The target was the ribonuclease P protein component from Kangiellaceae.

Target sequence: MSDEQACEKQLSADFPTSLRLLTAEDYKRVFNNNPLKIVCPPYTLLAVPNLKDCSRIGLIVAKKNVRNAVDRNRIKRLARESFRLNQHQIPTYDIVLLARCGSSQLPNKVLFGHLEQLWIRLQKRSSK

Starting binder sequence: QSIYSRFQSHFDIIYEILKGESKRTKRRAFRRLIRAYYKAGELSEDEADDLEDIADALLDLEFQ

The two are predicted to dock like this:
């Protein structure tokens, strides 16, 4: 098992498919249900309440914004890790997170800080 | 109705009209629609960028 495969296996064990938006229909449900929008550059977060036991996240890291595949994978991994660590504080929403131009140029610590702000703002915007 | 919901409806219509056409052809049509709304002042620059990213992502998922 390569180092990349071992790393992916560990992240997959901590980030099961039950926490992920997987299909186009999963993503469309967020878009079609008047989502909350939260912007914390370089991220845009769109979210709708769900009727499930947990929050779910889908990621959009477009090639036009992040040309290097290694950088796209890093940005996705950071977002997944931040979501995983905060999943019990995040309200039960289906979330689409878009990463924009400039995200690949920021160090991990800065990106984590921006992601934490998104979770805090989502909590404040959700009315429970 | 949010701009994301309205554009999702437009994307679905375009997808059906262009059924059988290439991913490139569909992407081009989506981008032309987004650009037209942006030029008409109906979208901010950030909204147009978001919609382009969303359209590309949905096409990638449909063609997997």
């Amino acid at each position: 098992m390569s180092d990349e495969q071992a790393c992916e296996k560990q992240l997959s064990a901590d980030f099961p498919t039950s926490l992920r938006l997987l299909t186009a229909e999963d993503y469309k449900r967020v878009f079609n249900n008047n989502p909350l929008k939260i912007v914390c550059p370089p991220y845009t977060l769109l979210a709708v309440p769900n009727l499930k036991d947990c929050s779910r996240i889908g990621l959009i890291v477009a090639k036009k914004n992040v040309r290097n595949a290694v950088d796209r994978n890093r940005i996705k991994r950071l977002a997944r890790e931040s979501f995983r660590l905060n999943q019990h504080q995040i309200p039960t929403y289906d979330i689409v997170l878009l990463a924009r131009c400039g995200s690949s140029q920021l160090p991990n610590k800065v990106l984590f800080g921006h992601l934490e702000q998104l979770w805090i703002r989502l909590q404040k915007r959700s009315s429970k | 109705q949010s701009i994301y919901s309205r554009f999702q409806s437009h994307f679905d219509i375009i997808y059906e009209i262009l059924k059988g056409e290439s991913k490139r052809t569909k992407r081009r049509a989506f981008r032309r629609l987004i650009r037209a709304y942006y030029k008409a002042g109906e979208l901010s620059e950030d909204e147009a960028d978001d919609l382009e990213d969303i359209a590309d992502a949905l096409l990638d998922l449909e063609f997997q």

All structures and changes in binding described here were predicted by computation, and none was measured.

## Variant 1

The first variant combined D46->E + D50->S + E52->R + L58->Y in the binder's third helix. D46 and D50 had formed salt bridges with target R100, and D50 another with target K37. E52 had grazed target K64, while L58 had rested on target A24, K28 and F31. The modelled interaction became much weaker, and the starting design was retained. No reliable binding arrangement emerged, so contacts could not explain the loss.

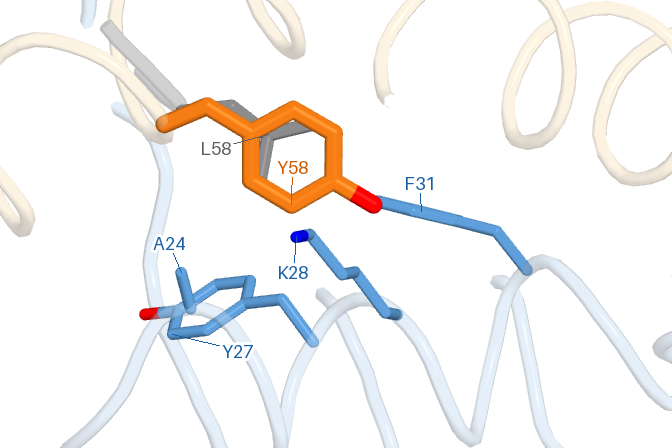
L58->Y is shown with target A24, Y27, K28 and F31, the old side chain in gray, the new one in orange and target residues in blue. Each close-up shows one of several predicted models, with close polar atoms joined by dashes; the discussion ignores those that don't recur across predictions.

## Variant 2

Q8->E + L61->P replaced a glutamine lying against target K28 and N32 and a leucine lying against target A24 and Y27. The result was a much weaker modelled interaction, with no dependable placement of the binder. Proline may have disrupted the third helix, although it was not tested alone.

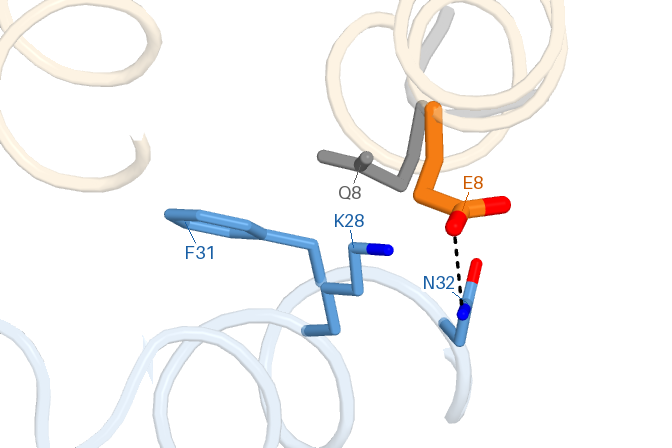
Q8->E is shown beside target K28, F31 and N32.

## Variant 3

In D49->G + E52->S + L58->S + E62->R, the first two positions had only brushed target K64. L58 had covered target A24, K28 and F31, and E62 had touched target A24 and paired with target K28. The modelled interaction weakened. S58 made no lasting contact, and R62 put a positive charge near target K28. Lost nonpolar packing and charge repulsion probably both contributed.

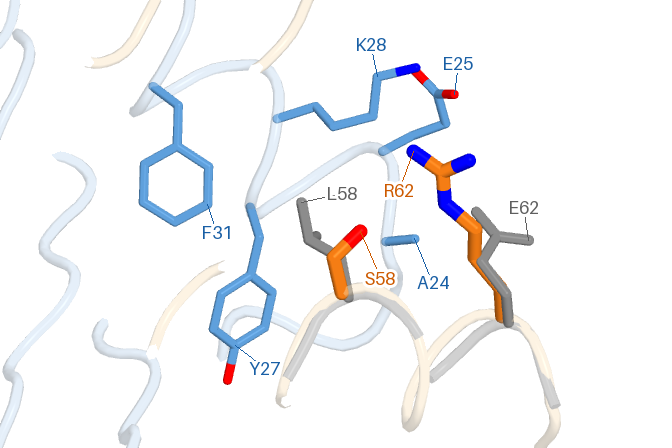
E62->R and L58->S are shown with target A24, E25, Y27, K28 and F31.

## Variant 4

D46->A + A57->S changed an aspartate that formed a salt bridge and a backbone hydrogen bond with target R100, and an alanine that sat on target I60. The pair greatly weakened the modelled interaction and left the binder's position uncertain. Either the missing charge or a hydroxyl beside a nonpolar surface could have been responsible.

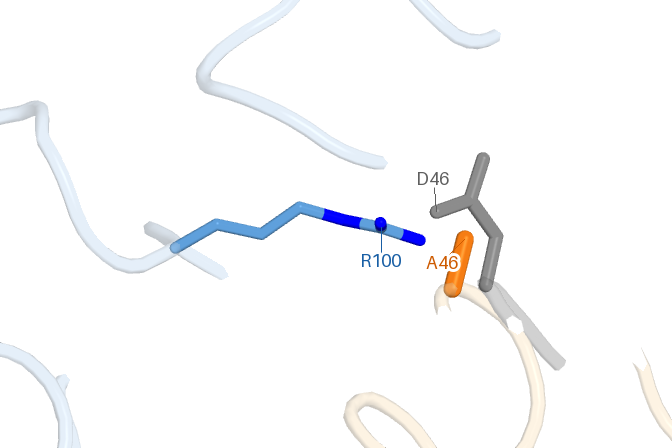
D46->A is shown next to target R100.

## Variant 5

The single replacement D53->S lay in the third helix, where the aspartate had touched target A62, formed a salt bridge with target K64 and hydrogen-bonded to target N65. The modelled interaction became stronger, making this the best design so far. S53 hydrogen-bonded to both target K64 and N65. A small, neutral hydroxyl apparently suited this target loop better than a carboxylate, despite the loss of a salt bridge.

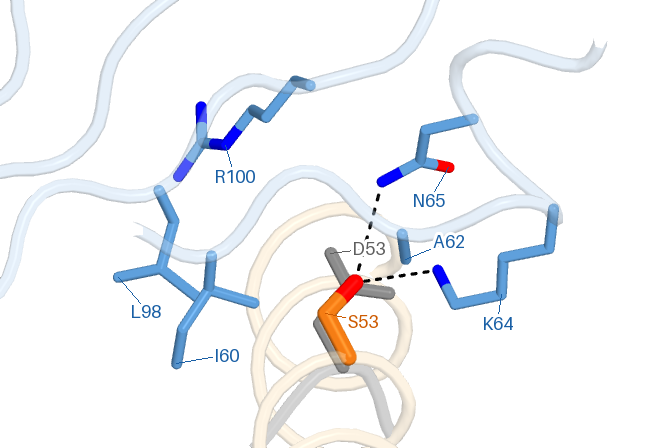
D53->S is shown among target I60, A62, K64, N65, L98 and R100.

## Variant 6

S2->Q + Y4->H + Q8->Y + I54->M mainly altered the binder's amino-terminal end. S2 had skimmed target F31, N34 and P35, while Y4 had packed against target F31, K37 and L46 and hydrogen-bonded to that lysine. Q8 had met target K28 and N32, and I54 target F31 and L98. A much weaker modelled interaction followed.

Q2 had no stable contact, H4 only grazed target F31 and K37, and Y8 lay on target F31. M54 kept the isoleucine's partners and added target L46. Losing the Y4 contacts was a plausible cause, though not an isolated one.

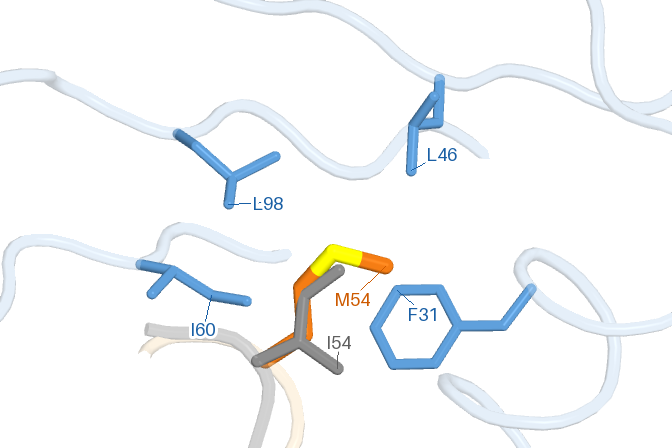
I54->M is shown with target F31, L46, I60 and L98.

## Variant 7

D50->S + S53->W + I54->V + L58->W ran along the third helix. D50 had engaged target T44, L98 and R100, and S53 target K64 and N65. I54 had packed against target F31 and L98, and L58 against target A24, K28 and F31. The modelled interaction weakened sharply, and no trustworthy complex was obtained. The tryptophans may have crowded the interface while D50->S removed a salt bridge.

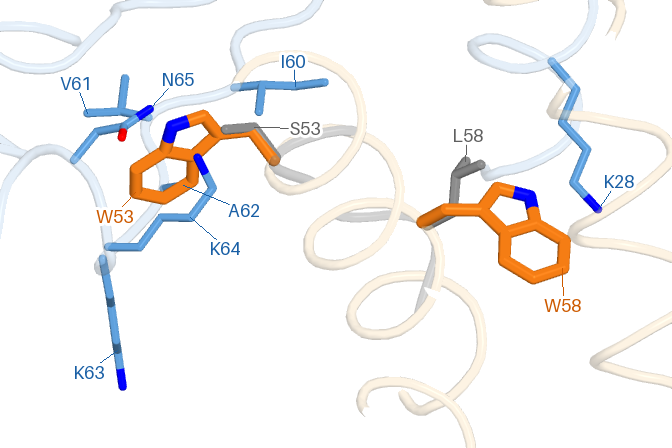
S53->W and L58->W are overlaid on the earlier design's pose, with target K28 and I60 through N65.

## Variant 8

R6->I + S53->D changed a first-helix arginine with no regular target partner and the serine bonded to target K64 and N65. The modelled interaction got weaker. I6 made no persistent contact, and D53 recovered its original ones. Binder E52 gained a salt bridge with target K64, but binder E47 lost one with target K37, and binder D50 lost its hydrogen bond to target T44. Together with variant 5, this suggested that serine at position 53 also favored nearby polar contacts.

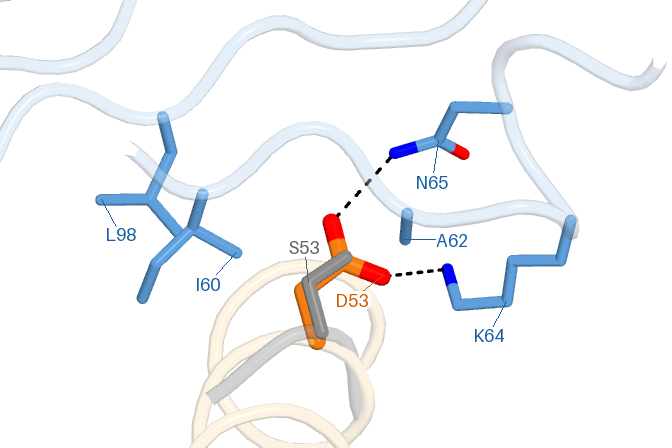
S53->D is shown with target I60, A62, K64, N65 and L98.

## Variant 9

The next variant carried D49->E + I54->A + L61->V + E62->Y. D49 had made a backbone hydrogen bond with target K64, and I54 had contacted target F31 and L98. L61 and E62 had shared target A24, also reaching target Y27 and K28, respectively. The modelled interaction was far weaker, and the binder could not be placed reliably. Smaller side chains at positions 54 and 61 may have left the nonpolar surface poorly covered.

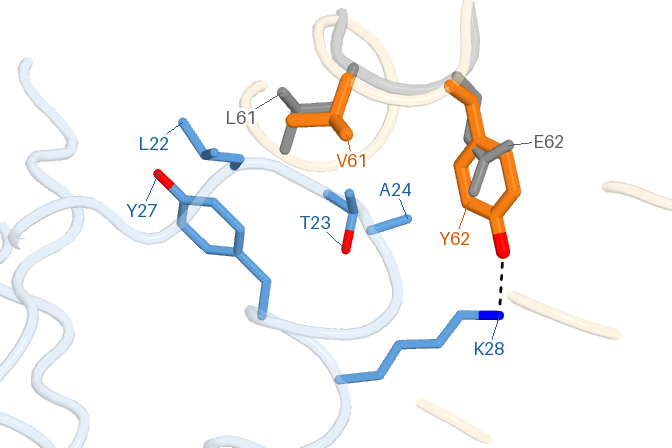
L61->V and E62->Y are shown near target L22, T23, A24, Y27 and K28.

## Variant 10

D50->Y replaced an aspartate that hydrogen-bonded to target T44, packed against target L98 and paired with target R100. This alone made the modelled interaction much weaker. No credible binding geometry remained, but the site probably required a compact acidic group, lacked room for a ring, or both.

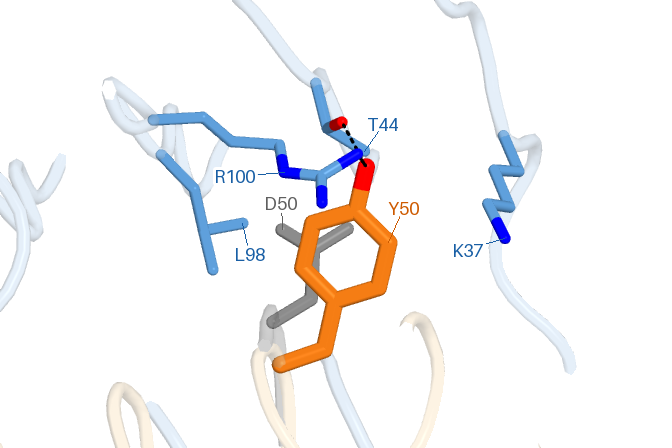
D50->Y is shown among target K37, T44, L98 and R100.

## Variant 11

R28->K lay in the binder's second helix, where the arginine had no sustained target contact. The modelled interaction was essentially unchanged, and the replacement was not kept. The lysine likewise found no partner, consistent with a conservative change outside the interface.

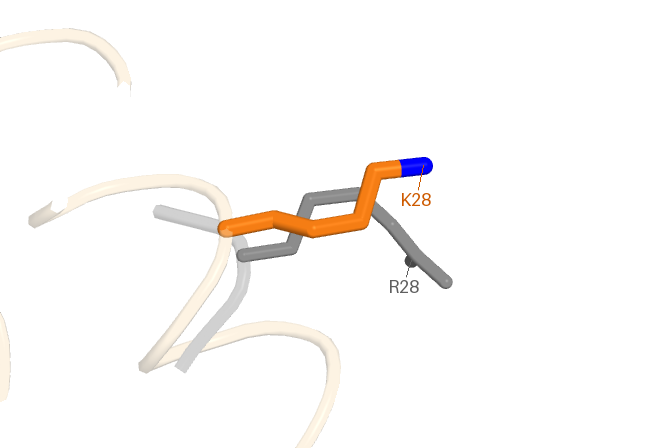
Binder R28->K is shown, with no target residue near enough to draw.

## Variant 12

Q8->W exchanged the first-helix glutamine resting on target K28 and N32 for a large aromatic residue. The modelled interaction lost strength. W8 kept the same partners and binder L58 gained contact with target Y27, but the salt bridge between binder E62 and target K28 disappeared. The bulky ring may have disturbed that lysine's position.

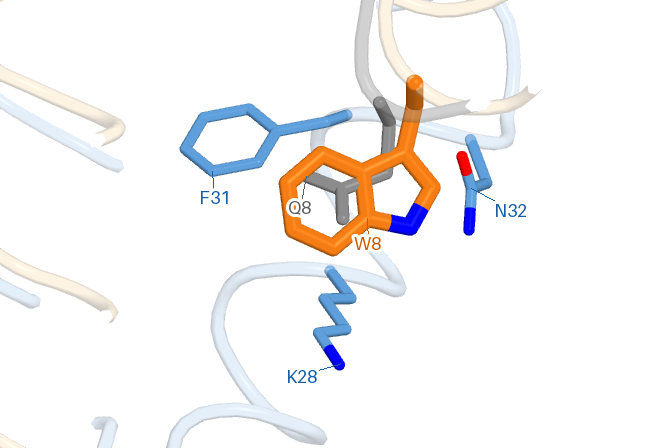
Q8->W is shown beside target K28, F31 and N32.

## Variant 13

Q8->M + D49->S altered the same glutamine, next to target K28 and N32, and the aspartate whose backbone bonded to target K64. The modelled interaction strengthened, and both replacements were carried forward. M8 added target F31 to its neighbors, S49 added a hydrogen bond with target K64, and binder E52 formed a salt bridge with that lysine. Flexible nonpolar packing, better polar pairing or both could have outweighed the packing lost between binder D50 and target T44.

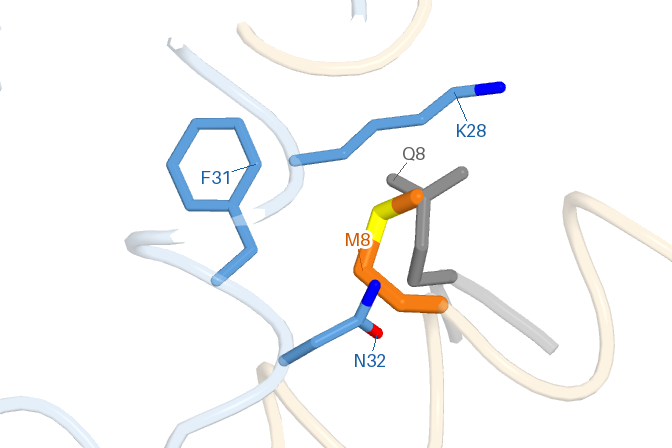
Q8->M is shown with target K28, F31 and N32.

## Variant 14

In R6->I + M8->F + R31->K + S53->D, R6 had lacked a steady partner and R31 had brushed target K64. M8 had spanned target K28, F31 and N32, and S53 had bonded to target K64 and N65. The modelled interaction became far weaker.

Neither I6 nor K31 held a target contact, and F8 retained only target F31. D53 regained its earlier contacts, while binder S49 lost its backbone bond and binder E52 its salt bridge to target K64. The changes at positions 8 and 53 were the likeliest causes.

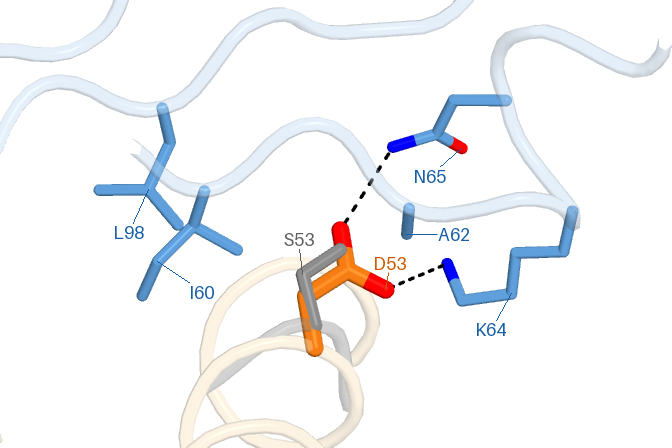
S53->D is shown beside target I60, A62, K64, N65 and L98.

## Variant 15

A57->H + L61->F enlarged two third-helix residues, of which A57 had touched target I60 and L61 target A24 and Y27. A stronger modelled interaction made this the best design so far. H57 kept target I60 and both packed against and hydrogen-bonded to target Y27, while F61 extended to target L22 and T23. Together these gains apparently outweighed the contacts lost by binder F11 with target K28 and by binder E62 with target A24 and K28.

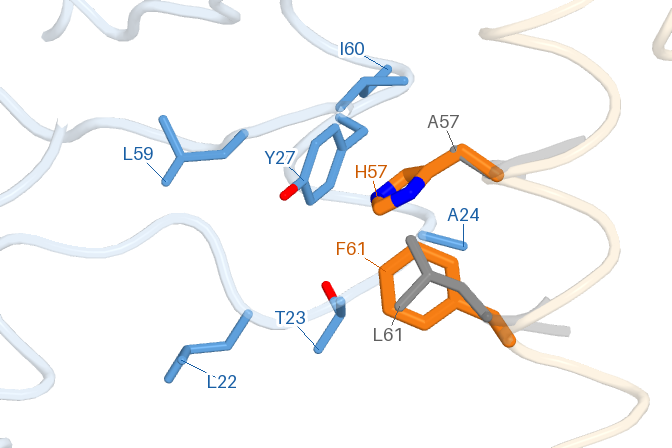
L61->F and A57->H are shown with target L22, T23, A24, Y27, L59 and I60.

## Variant 16

S9->T + L43->V + F61->L + E62->L changed three residues without stable target contacts, along with the phenylalanine covering target L22, T23, A24 and Y27. The modelled interaction grew stronger, and all four replacements were kept.

T9 and V43 made no lasting contacts, L61 met target A24 and Y27, and L62 packed against target A24. Binder F11 regained target K28, although binder S2 and S5 lost some contacts around target F31, N32 and N34. Nonpolar packing by L62 may have helped, but these mixed changes did not clearly explain the gain.

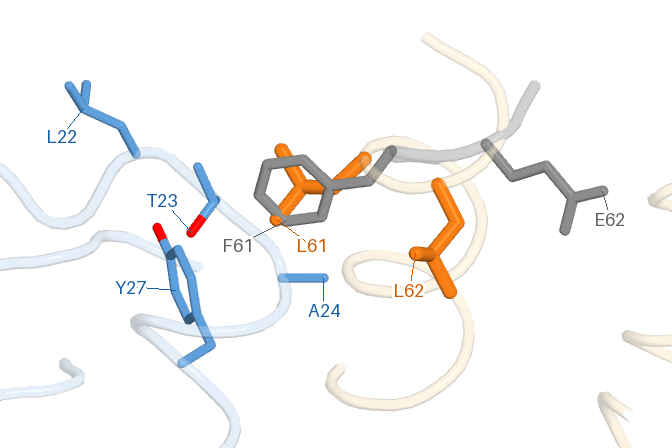
F61->L and E62->L are shown near target L22, T23, A24 and Y27.

## Variant 17

E47->L replaced a third-helix glutamate that formed a salt bridge with target K37. The strength of the modelled interaction stayed about the same, and E47 was retained. L47 only grazed that lysine, suggesting that the salt bridge contributed little overall.

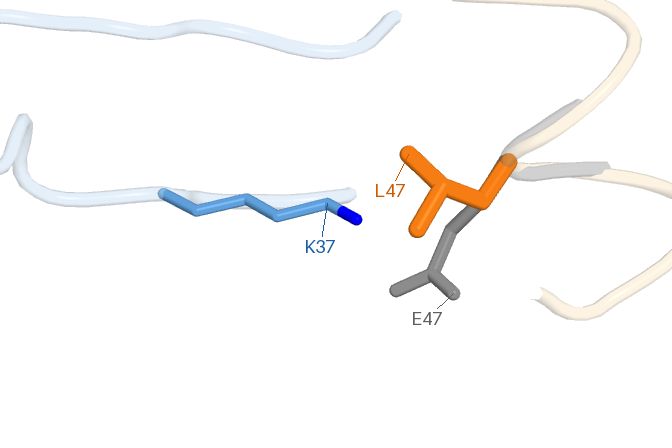
E47->L is shown next to target K37.

## The resulting design

The best design overall was variant 16, with a much stronger modelled interaction than the starting binder. It carried Q8->M + S9->T + L43->V + D49->S + D53->S + A57->H + E62->L.

Final binder sequence: QSIYSRFMTHFDIIYEILKGESKRTKRRAFRRLIRAYYKAGEVSEDEASDLESIADHLLDLLFQ

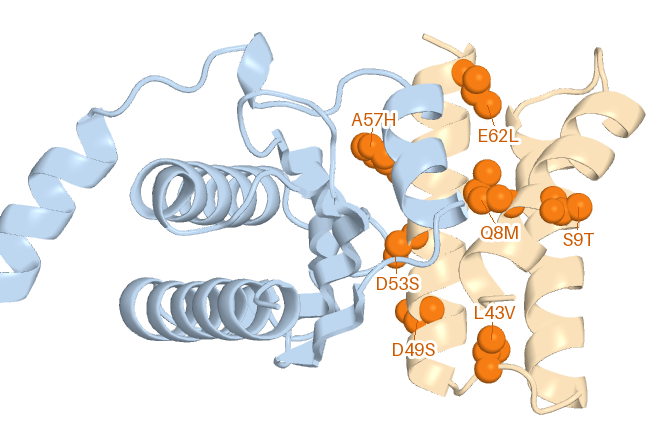
The whole final complex is shown with the target in pale blue, the binder in pale orange and side chains that differ from the start as orange spheres.

The predictions favored a binder whose first and third helices covered the target surface around A24, Y27 and F31. Binder Y4, M8, I54, L58, L61 and L62 supplied aromatic and aliphatic packing, and H57 offered a ring able to hydrogen-bond to target Y27. Beside this surface, the favored design placed acidic D46 and D50 against target R100, D12 against target K28 and E52 against target K64. Small hydroxyl side chains at binder positions 49 and 53 suited the target loop containing K64 and N65.

Single replacements gave the clearest predicted preferences in the binder: serine over aspartate at 53, aspartate over tyrosine at 50, and no tryptophan at 8. With less certainty, the combined replacements argued against other aromatic residues at 8, replacing Y4 or D46, shrinking I54 or L58, large rings at 53 or 58, proline at 61, and a positive charge at 62 facing target K28.